# Side-chain swaps in an antibody Fv against a Desulfurella copper chaperone

The target was a copper chaperone from Desulfurella: MRVYVSGMSCQHCKIAVEKAFLAIEGVESVNVNLEDAYADVILKSKVEDKKFSDALVDTAYEVVKIEK

The starting Fv was: VH: QVQLVQSGAEVKKPGASVKVSCKASGYTDKPYYMHWVRQAPGQGLEWMGYIGRPFGIAKYHQNFKDRVTMTRDTSISTAYMELSRLRSDDTAVYYCARIDSDNKDQSAFDYWGQGTTVTVSS VL: DIVMSQSPSSLSASVGDRVTITCKSSQSINFEDFPGSDLAWYQQKPGKSPKLLIYWADNRPSGVPDRFSGSGSGTDFTLTISSLQPEDFATYYCQQRYRGYTFGQGTKLEIK

Structure prediction before any mutation:
């Protein structure tokens, strides 16, 4: 799945979002593309889309769109 | 070297709108994020919002959310900030600012426009 | 919003002095398990645009004199000018970028 995220402007931002999404139960891997502003997420079990938005609450980052 | 060149000074009446442009010039420039910051006379810096990635999404500070529109034309490397329903306390210098796209380790505003003075006189 | 409080609001100092300006956030701006804080310092001279001095709390961009240094993490941050020069009189702003993009209210530095 591909999760589009606004506000990622640096390498530290990428690492922060990758860690936040990896902490979600059922997420296997996360790879952020800074230039195109998305995270490619591989799941090992079903995860509600809201979990990704919730993981970024209280940060400068925001989930904009999720594509399957 | 990237330069941000803004449109000229504006004088407006209360209730009008103003649209400020910010053109990036210099070598290869990718419009990742353009931020807008204003400064009233004798006051500090106030962040207004940004436009950027993905899809030209704009994010606004709550104080401006219902009066500001930020847009961009990536084909001419230009961003715009439009503020509507102007009032006298909108008198300020308006800056565009962005992150250095060549420095992957920093996220602070490395490039600033020269500022655009907007005067709202009643 | 995270409030960024600078101290002092203004100060006067002589050429050659060591000057310290502080910035305190209303809540921590660290990422968990992540070194450093996304905290910047800017210098602004009258009639000019702000200029970046420090990013990521303690990193100095190329072209910024080494008398400028930053430190701190979490909620408490410091900008230090080790030997004040005549061209350093200006207003200084901190900015956090962890939760929003808020600036401190500024510190005006005047040369005696």
């Amino acid at each position: 799945m591909r999760v589009y995220v606004s506000g990622m402007s640096c390498q530290h931002c990428k690492i922060a979002v990758e860690k936040a999404f990896l902490a979600i139960e059922g997420v296997e891997s996360v790879n952020v593309n800074l230039e195109d502003a998305y995270a490619d997420v591989i799941l090992k079990s079903k995860v509600e889309d809201k979990k990704f938005s919730d993981a970024l609450v209280d940060t400068a980052y925001e989930v904009v769109k999720i594509e399957k | 070297q990237v330069q941000l060149v803004q449109s000229g000074a504006e004088v407006k009446k209360p209730g009008a709108s103003v649209k400020v442009s910010c053109k990036a010039s210099g070598y290869t420039d990718k419009p990742y994020y353009m931020h807008w910051v204003r400064q009233a006379p004798g006051q500090g810096l106030e962040w207004m919002g940004y436009i950027g990635r993905p899809f030209g999404i704009a994010k606004y500070h709550q104080n401006f959310k219902d009066r500001v529109t930020m847009t961009r034309d990536t084909s001419i490397s230009t961003a715009y900030m439009e503020l509507s329903r102007l009032r006298s306390d909108d008198t300020a210098v308006y800056y565009c600012a962005r992150i250095d796209s060549d420095n992957k380790d920093q996220s602070a505003f490395d490039y600033w426009g020269q500022g655009t003075t907007v005067t709202v006189s009643s | 919003d995270i409030v960024m409080s600078q101290s002092p609001s203004s100060l006067s100092a002589s050429v050659g002095d060591r000057v310290t300006i502080t910035c305190k956030s209303s809540q921590s701006i660290n990422f968990e398990d992540f070194p450093g804080s996304d905290l910047a310092w800017y210098q602004q001279k009258p009639g000019k645009s702000p200029k970046l001095l420090i990013y990521w709390a303690d990193n100095r961009p190329s072209g910024v004199p080494d008398r400028f240094s930053g430190s701190g993490s979490g909620t408490d941050f410091t900008l230090t000018i080790s030997s004040l020069q005549p061209e350093d009189f200006a207003t200084y702003y901190c900015q956090q970028r962890y939760r929003g993009y808020t600036f401190g209210q500024g510190t005006k530095l005047e040369i005696k």

All structures and outcomes below were predicted by a model rather than measured, and real binding may differ.

## CDR-H3 and CDR-H2

Trial 1 made the VH swaps I99P and S107D (numbered sequentially along each chain), and the design ranked better than the start. VH Ser107 had rested against target Cys10. Aspartate kept that contact and also reached target Ser9 with a hydrogen bond, while VH position 99 only grazed Ser9 before and after. A carboxylate is a good acceptor for a serine hydroxyl, so the new bond was a plausible source of the gain, although proline may also have stiffened the loop. Both swaps were carried forward into the reference, the best design so far.

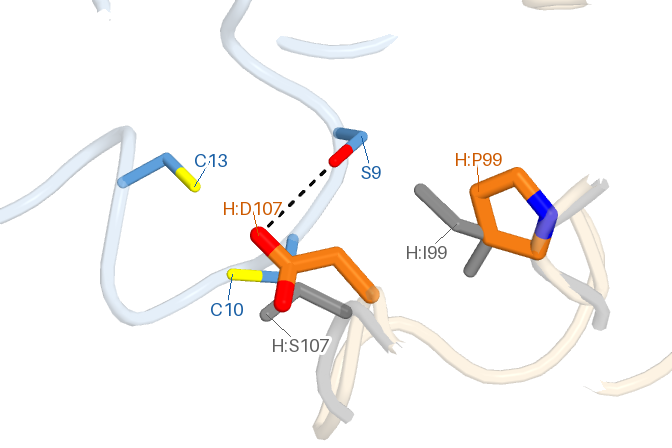
VH S107D and I99P near target Ser9, Cys10 and Cys13, with old side chains in gray, new ones in orange and target residues in blue. Only one of the repeated predictions is pictured each time, with dashes for its possible hydrogen bonds; the discussion ignores those that don't recur across predictions.

Trial 2 combined VH P54R and K104Y, and predicted affinity fell sharply. VH Pro54 had nestled against target Tyr4, Ser6, Ala37 and Val64, all on strands. VH Lys104 had touched target Leu34 and shared a backbone hydrogen bond with Gln11. The variant could not be placed reliably, but a long, charged arginine may have fitted poorly where a compact ring had been.

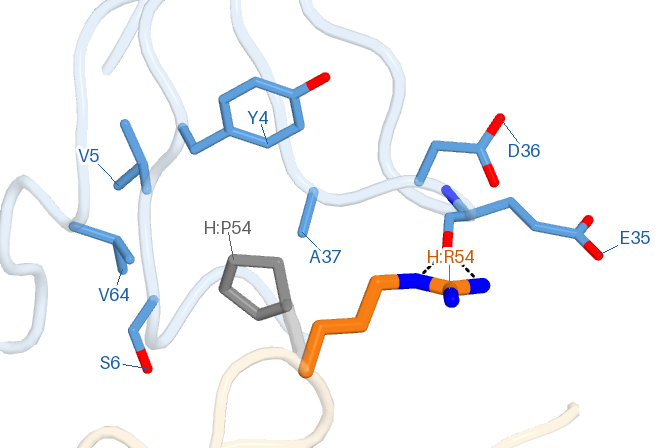
VH P54R beside target Tyr4, Ser6, Ala37 and Val64.

Trial 3, VH P54Y with D107W, ranked far worse than the reference. These swaps put large aromatics in place of the proline on the target's strands and the aspartate bonded to target Ser9. No dependable complex emerged, so crowding at either site was only a possible explanation.

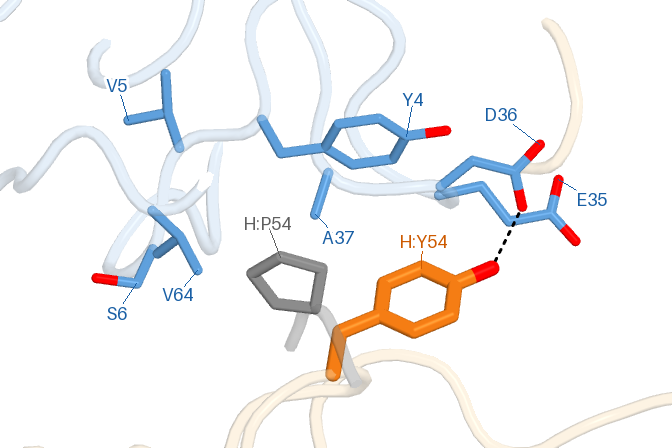
VH P54Y with target Tyr4, Ser6, Ala37 and Val64.

In trial 4, VH K59R and D105Y had a strongly negative predicted effect. VH Lys59 had only brushed target Glu62, and VH Asp105 had made similarly faint contact with target Cys10 and His12. The variant's position was uncertain, and such slight contacts did not explain so large a loss.

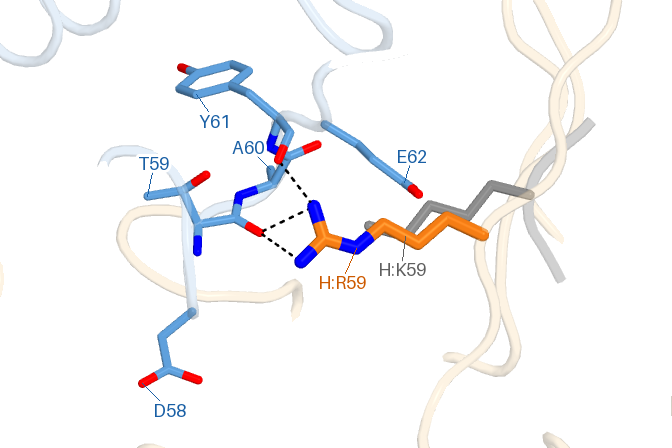
VH K59R near the target stretch from Asp58 to Glu62.

## Around the target's Gly7 loop and Glu35

Trial 5 paired VH Y33Q with I57D and was predicted to bind far worse. VH Tyr33 had lain along target Gly7, Met8 and Ser9, hydrogen bonding to the backbone of Gly7 and Met8. Glutamine only skimmed this loop, and VH Asp107 lost its hold on Ser9 too. At VH position 57, aspartate still met target Val64, as isoleucine had, but set a charge against a nonpolar side chain. Either change could have been costly.

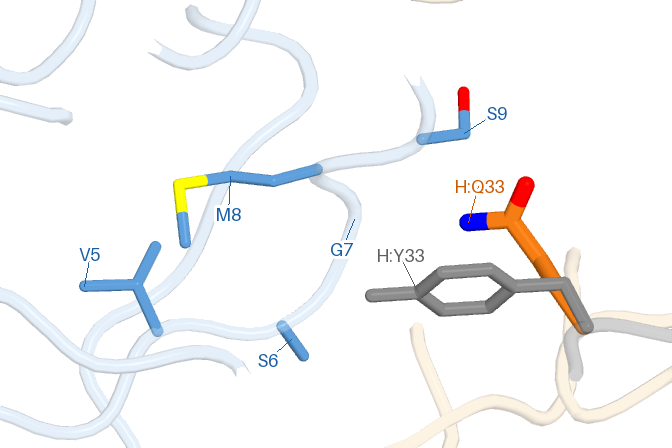
VH Y33Q alongside target Gly7, Met8 and Ser9.

Trial 6, with VH Y33H and R53Y, underperformed badly in silico. Histidine kept the bond to the target Met8 backbone and the contact with Ser9, but not the bond to Gly7. VH Arg53 had leaned on target Glu35, whereas tyrosine found no lasting partner. The Fv shifted: VH Tyr32 gained a bond to the target Ser9 backbone, but VH Tyr50 lost its bond to target Ser6, and VH Pro54 left target Tyr4 and Ser6. The disturbance thus spread beyond the swapped positions.

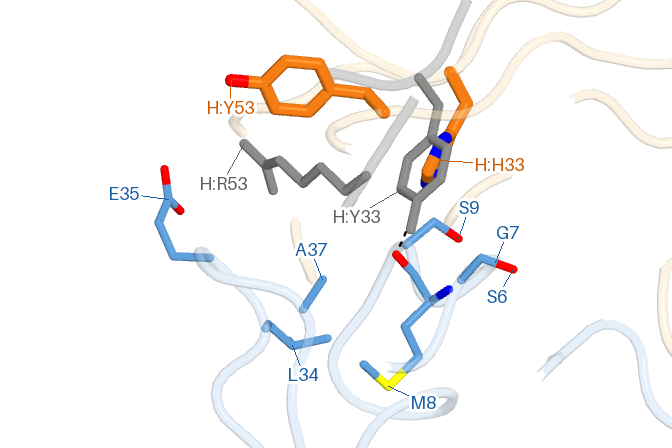
VH Y33H and R53Y with target Gly7, Met8, Ser9 and Glu35.

Trial 7 introduced VH R53I and VL R99S, and predicted affinity dropped steeply. The arginines had contacted target Glu35 and Asp58, respectively. The model gave no trustworthy arrangement for the variant, but removing positive charge beside these acidic residues may have weakened the electrostatic match.

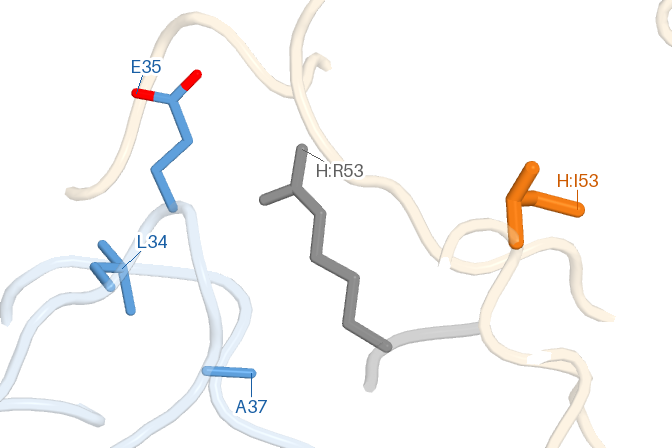
VH R53I, laid onto the earlier design's pose, near target Leu34, Glu35 and Ala37.

## CDR-H3 and CDR-L3

Trial 8 tried VH P99T and D107Y, which ranked far below the reference. VH Pro99 had made only glancing contact with target Ser9, while VH Asp107 had bonded to it and touched Cys10. The new contacts could not be established. As in trial 3, a bulky aromatic at VH position 107 accompanied a large loss, suggesting a site better suited to a small polar residue, though neither trial isolated that swap.

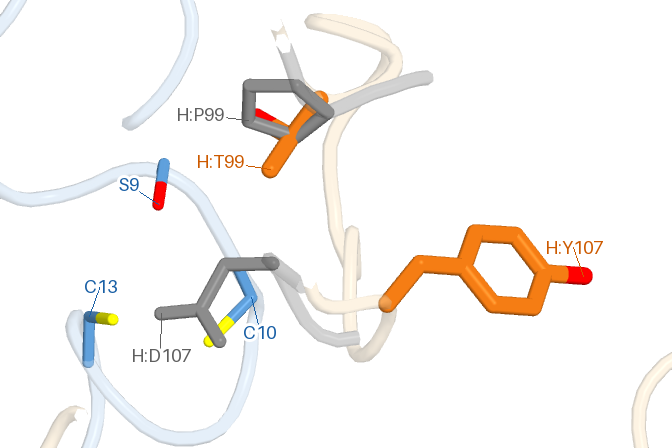
VH D107Y and P99T, laid onto the earlier design's pose, with target Ser9, Cys10 and Cys13.

For trial 9, VH F55V with K104P, the predicted effect was strongly negative. VH Phe55 had sat against target Tyr4, which the shorter valine might struggle to reach. Proline lacks an amide hydrogen and restricts the backbone, so it could have disrupted the main-chain bond between VH position 104 and target Gln11. Without a reliable model of the complex, both ideas remained inferences.

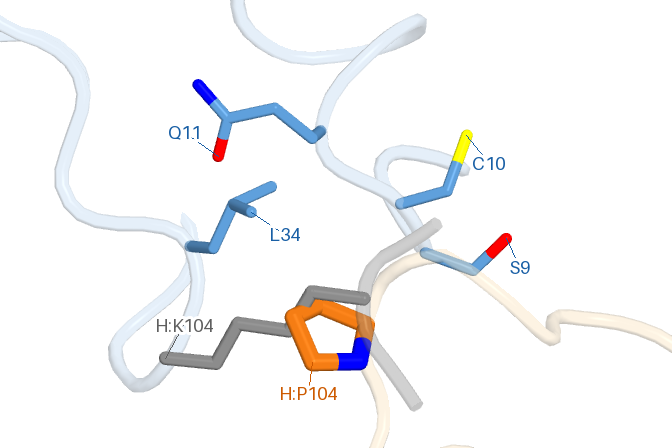
VH K104P near target Cys10, Gln11 and Leu34.

Trial 10 made VL R99M and Y101R, and the design was predicted to bind much worse. VL Arg99 had contacted target Asp58; methionine instead met Ala16 and Thr59 and formed a backbone hydrogen bond with Ala60. The new VL Arg101 also pressed closer to target Ala60 than tyrosine had. However, the Fv moved, separating VH Tyr33 from target Met8 and VH Arg53 from target Glu35. The new contacts apparently did not make up for those lost.

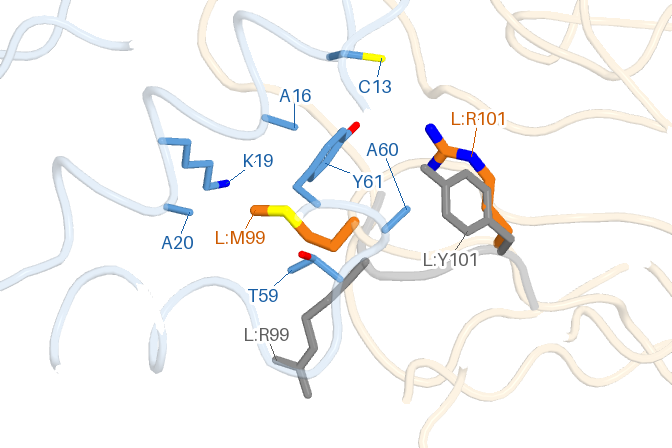
VL R99M and Y101R near target Ala16, Thr59 and Ala60, with the old binder laid onto the new pose.

## CDR-H1, CDR-H2 and the VL loops

In trial 11, VH Y33V and R53I lowered predicted affinity greatly. Valine had no hydroxyl to reproduce tyrosine's bonds to the target Gly7 and Met8 backbone, and isoleucine offered no charge to complement target Glu35. These missing polar groups may have been why the model could not settle on a binding mode.

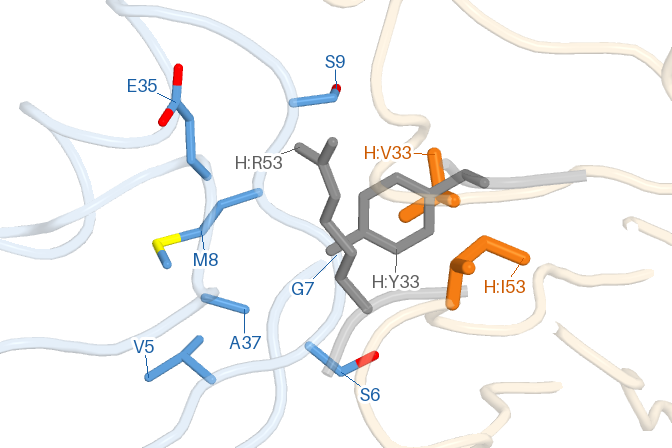
VH Y33V and R53I beside target Gly7, Met8, Ser9 and Glu35.

Trial 12 joined VH Y33E to F55V and ranked far worse. Neither new side chain held on to the target, whereas the aromatics had engaged its Gly7 loop and Tyr4. The Fv repositioned, with VH Arg53 bonding to the backbone of target Met8 and Leu34. Meanwhile, the bonds from VH Tyr50 to target Ser6 and from VH Lys104 to target Gln11 disappeared. One or both rings probably helped set the binder's orientation.

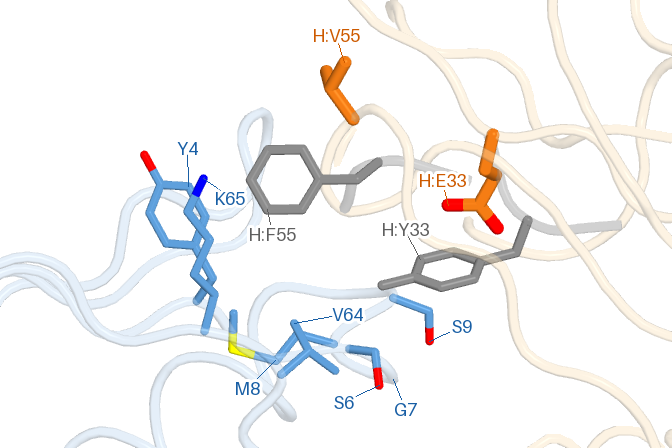
VH Y33E and F55V with target Tyr4, Gly7, Met8 and Ser9.

Trial 13, VH Y33L with VL Y101W, underperformed by a wide margin in silico. Leucine retained hydrophobic bulk but could not supply tyrosine's hydrogen bonds to the target backbone. Because VL Tyr101 had scarcely reached target Ala60, the VH swap seemed the likelier cause, although the predicted complex was too uncertain to rule out crowding by tryptophan.

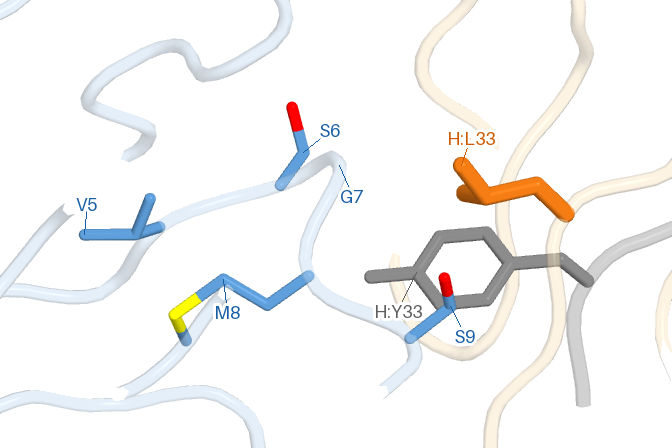
VH Y33L next to the target stretch from Val5 to Ser9.

Trial 14 made VL W56L and Y98W, and predicted affinity was essentially unchanged. Leucine contacted target His12 as VL Trp56 had, and VL Asp38 gained a hydrogen bond to that histidine. At VL position 98, tryptophan lost tyrosine's backbone bond to target Ala60 and only brushed Ala16, Thr59 and Ala60. Either both positions were tolerant or gains offset losses. The swaps were not kept.

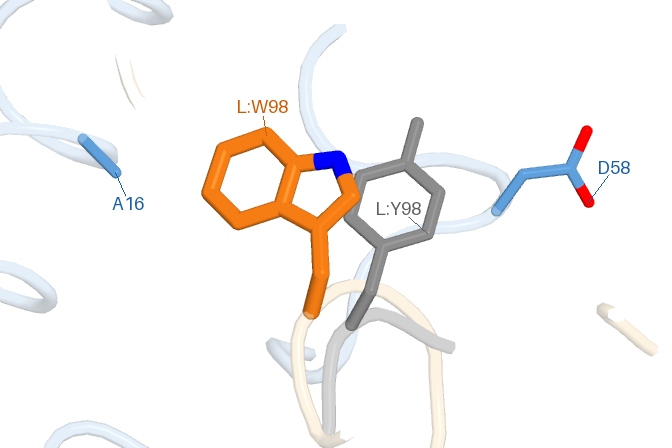
VL Y98W near target Ala16 and Asp58.

## The target's strands and adjoining loop

Trial 15 combined VH P54R with K104R, and the predicted effect was strongly negative. The variant could not be positioned with any certainty. Arginine preserved the charge at VH position 104 and could in principle have kept the backbone bond to target Gln11. Suspicion therefore fell on the swap shared with trial 2, which removed proline from the target's strands, though it was never tested alone.

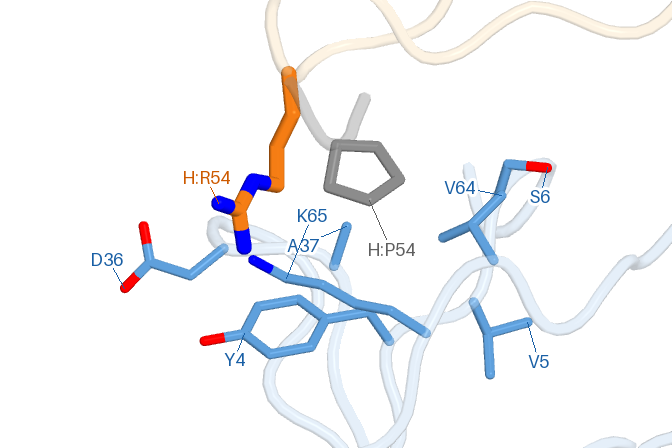
VH P54R among target Tyr4, Ser6, Ala37, Val64 and Lys65.

Trial 16 combined VH I57H with S101P, and predicted affinity rose sharply. VH Ile57 had contacted only target Val64. Histidine kept that contact, extended to Ser6 and Glu62, and hydrogen bonded to Glu62; its polar ring seemed well matched to this partly polar, partly nonpolar patch. Elsewhere, VH Tyr32 bonded to the target Ser9 backbone, while VH Arg53 bonded through its backbone to target Ser6 and traded simple contact with target Glu35 for a salt bridge. Neither serine nor proline at VH position 101 engaged the target consistently, but proline may have helped by shaping CDR-H3. This design, with both swaps, became the reference.

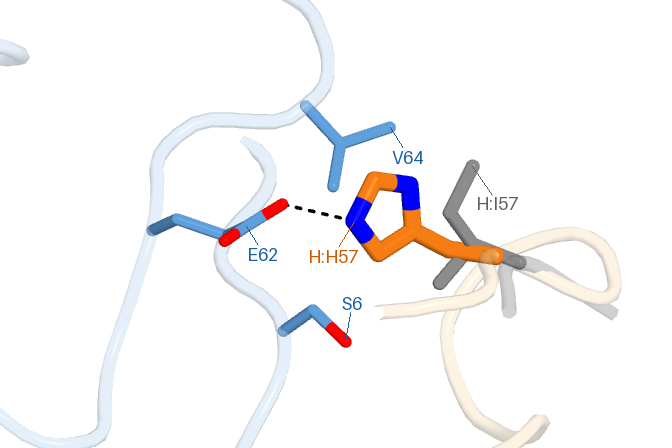
VH I57H beside target Ser6, Glu62 and Val64.

Trial 17 applied VH Y33T and VL W56Y, and the variant ranked far worse than the new reference. Threonine lost tyrosine's grip on the target's Gly7 loop, and the recently gained bonds of VH Tyr32 and Arg53 vanished as the arginine turned to the backbone of target Met8 and Leu34. VL Tyr56 still met target His12, as tryptophan had, which pointed to the VH swap as the likelier cause.

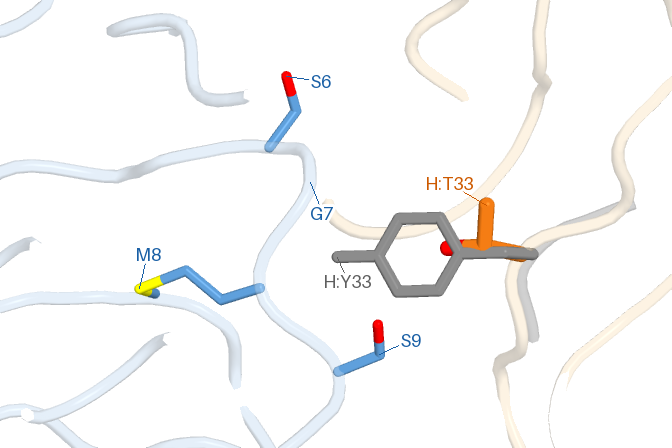
VH Y33T with target Ser6, Gly7, Met8 and Ser9.

## The interface as a whole

The best design came from trial 16, carried VH I57H, I99P, S101P and S107D, and ranked far better than the start, with a confidently predicted interface: VH: QVQLVQSGAEVKKPGASVKVSCKASGYTDKPYYMHWVRQAPGQGLEWMGYIGRPFGHAKYHQNFKDRVTMTRDTSISTAYMELSRLRSDDTAVYYCARPDPDNKDQDAFDYWGQGTTVTVSS VL: DIVMSQSPSSLSASVGDRVTITCKSSQSINFEDFPGSDLAWYQQKPGKSPKLLIYWADNRPSGVPDRFSGSGSGTDFTLTISSLQPEDFATYYCQQRYRGYTFGQGTKLEIK

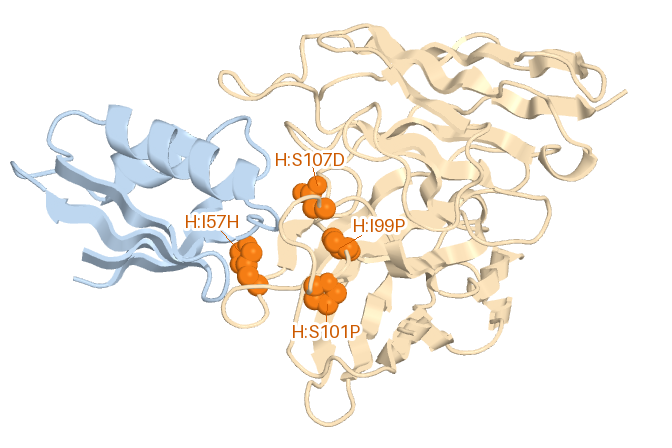
The final complex, with the target in pale blue, the binder in pale orange and side chains that differ from the start as orange spheres.

The predictions favored a binder that hydrogen bonded to the target's Gly7 loop while covering the neighboring strands. At the loop, this meant tyrosine at VH position 33, for its ring and hydroxyl, and a small acceptor such as aspartate at VH 107. On the strands, it meant compact VH Pro54, aromatic VH Phe55 against target Tyr4, VH Tyr50 bonded to target Ser6, and VH His57 reaching target Glu62. Prolines at VH 99 and 101 accompanied the gains with little direct contact.

Around this core, the favored design offered complementary charges: VH Lys30, Arg53 and Lys104 toward target Glu35, VL Arg99 toward target Asp58, and VL Asp33 toward target Lys19. VL Phe31, Phe34 and Trp56 covered the target helix, where VL position 56 appeared to accept leucine too.

The predictions disfavored designs that replaced VH Tyr33, put bulky side chains at VH 54 or 107, or removed the arginines facing the target's acidic residues. Since swaps always came in pairs, these preferences were inferences, best supported where the same pattern recurred with different partners.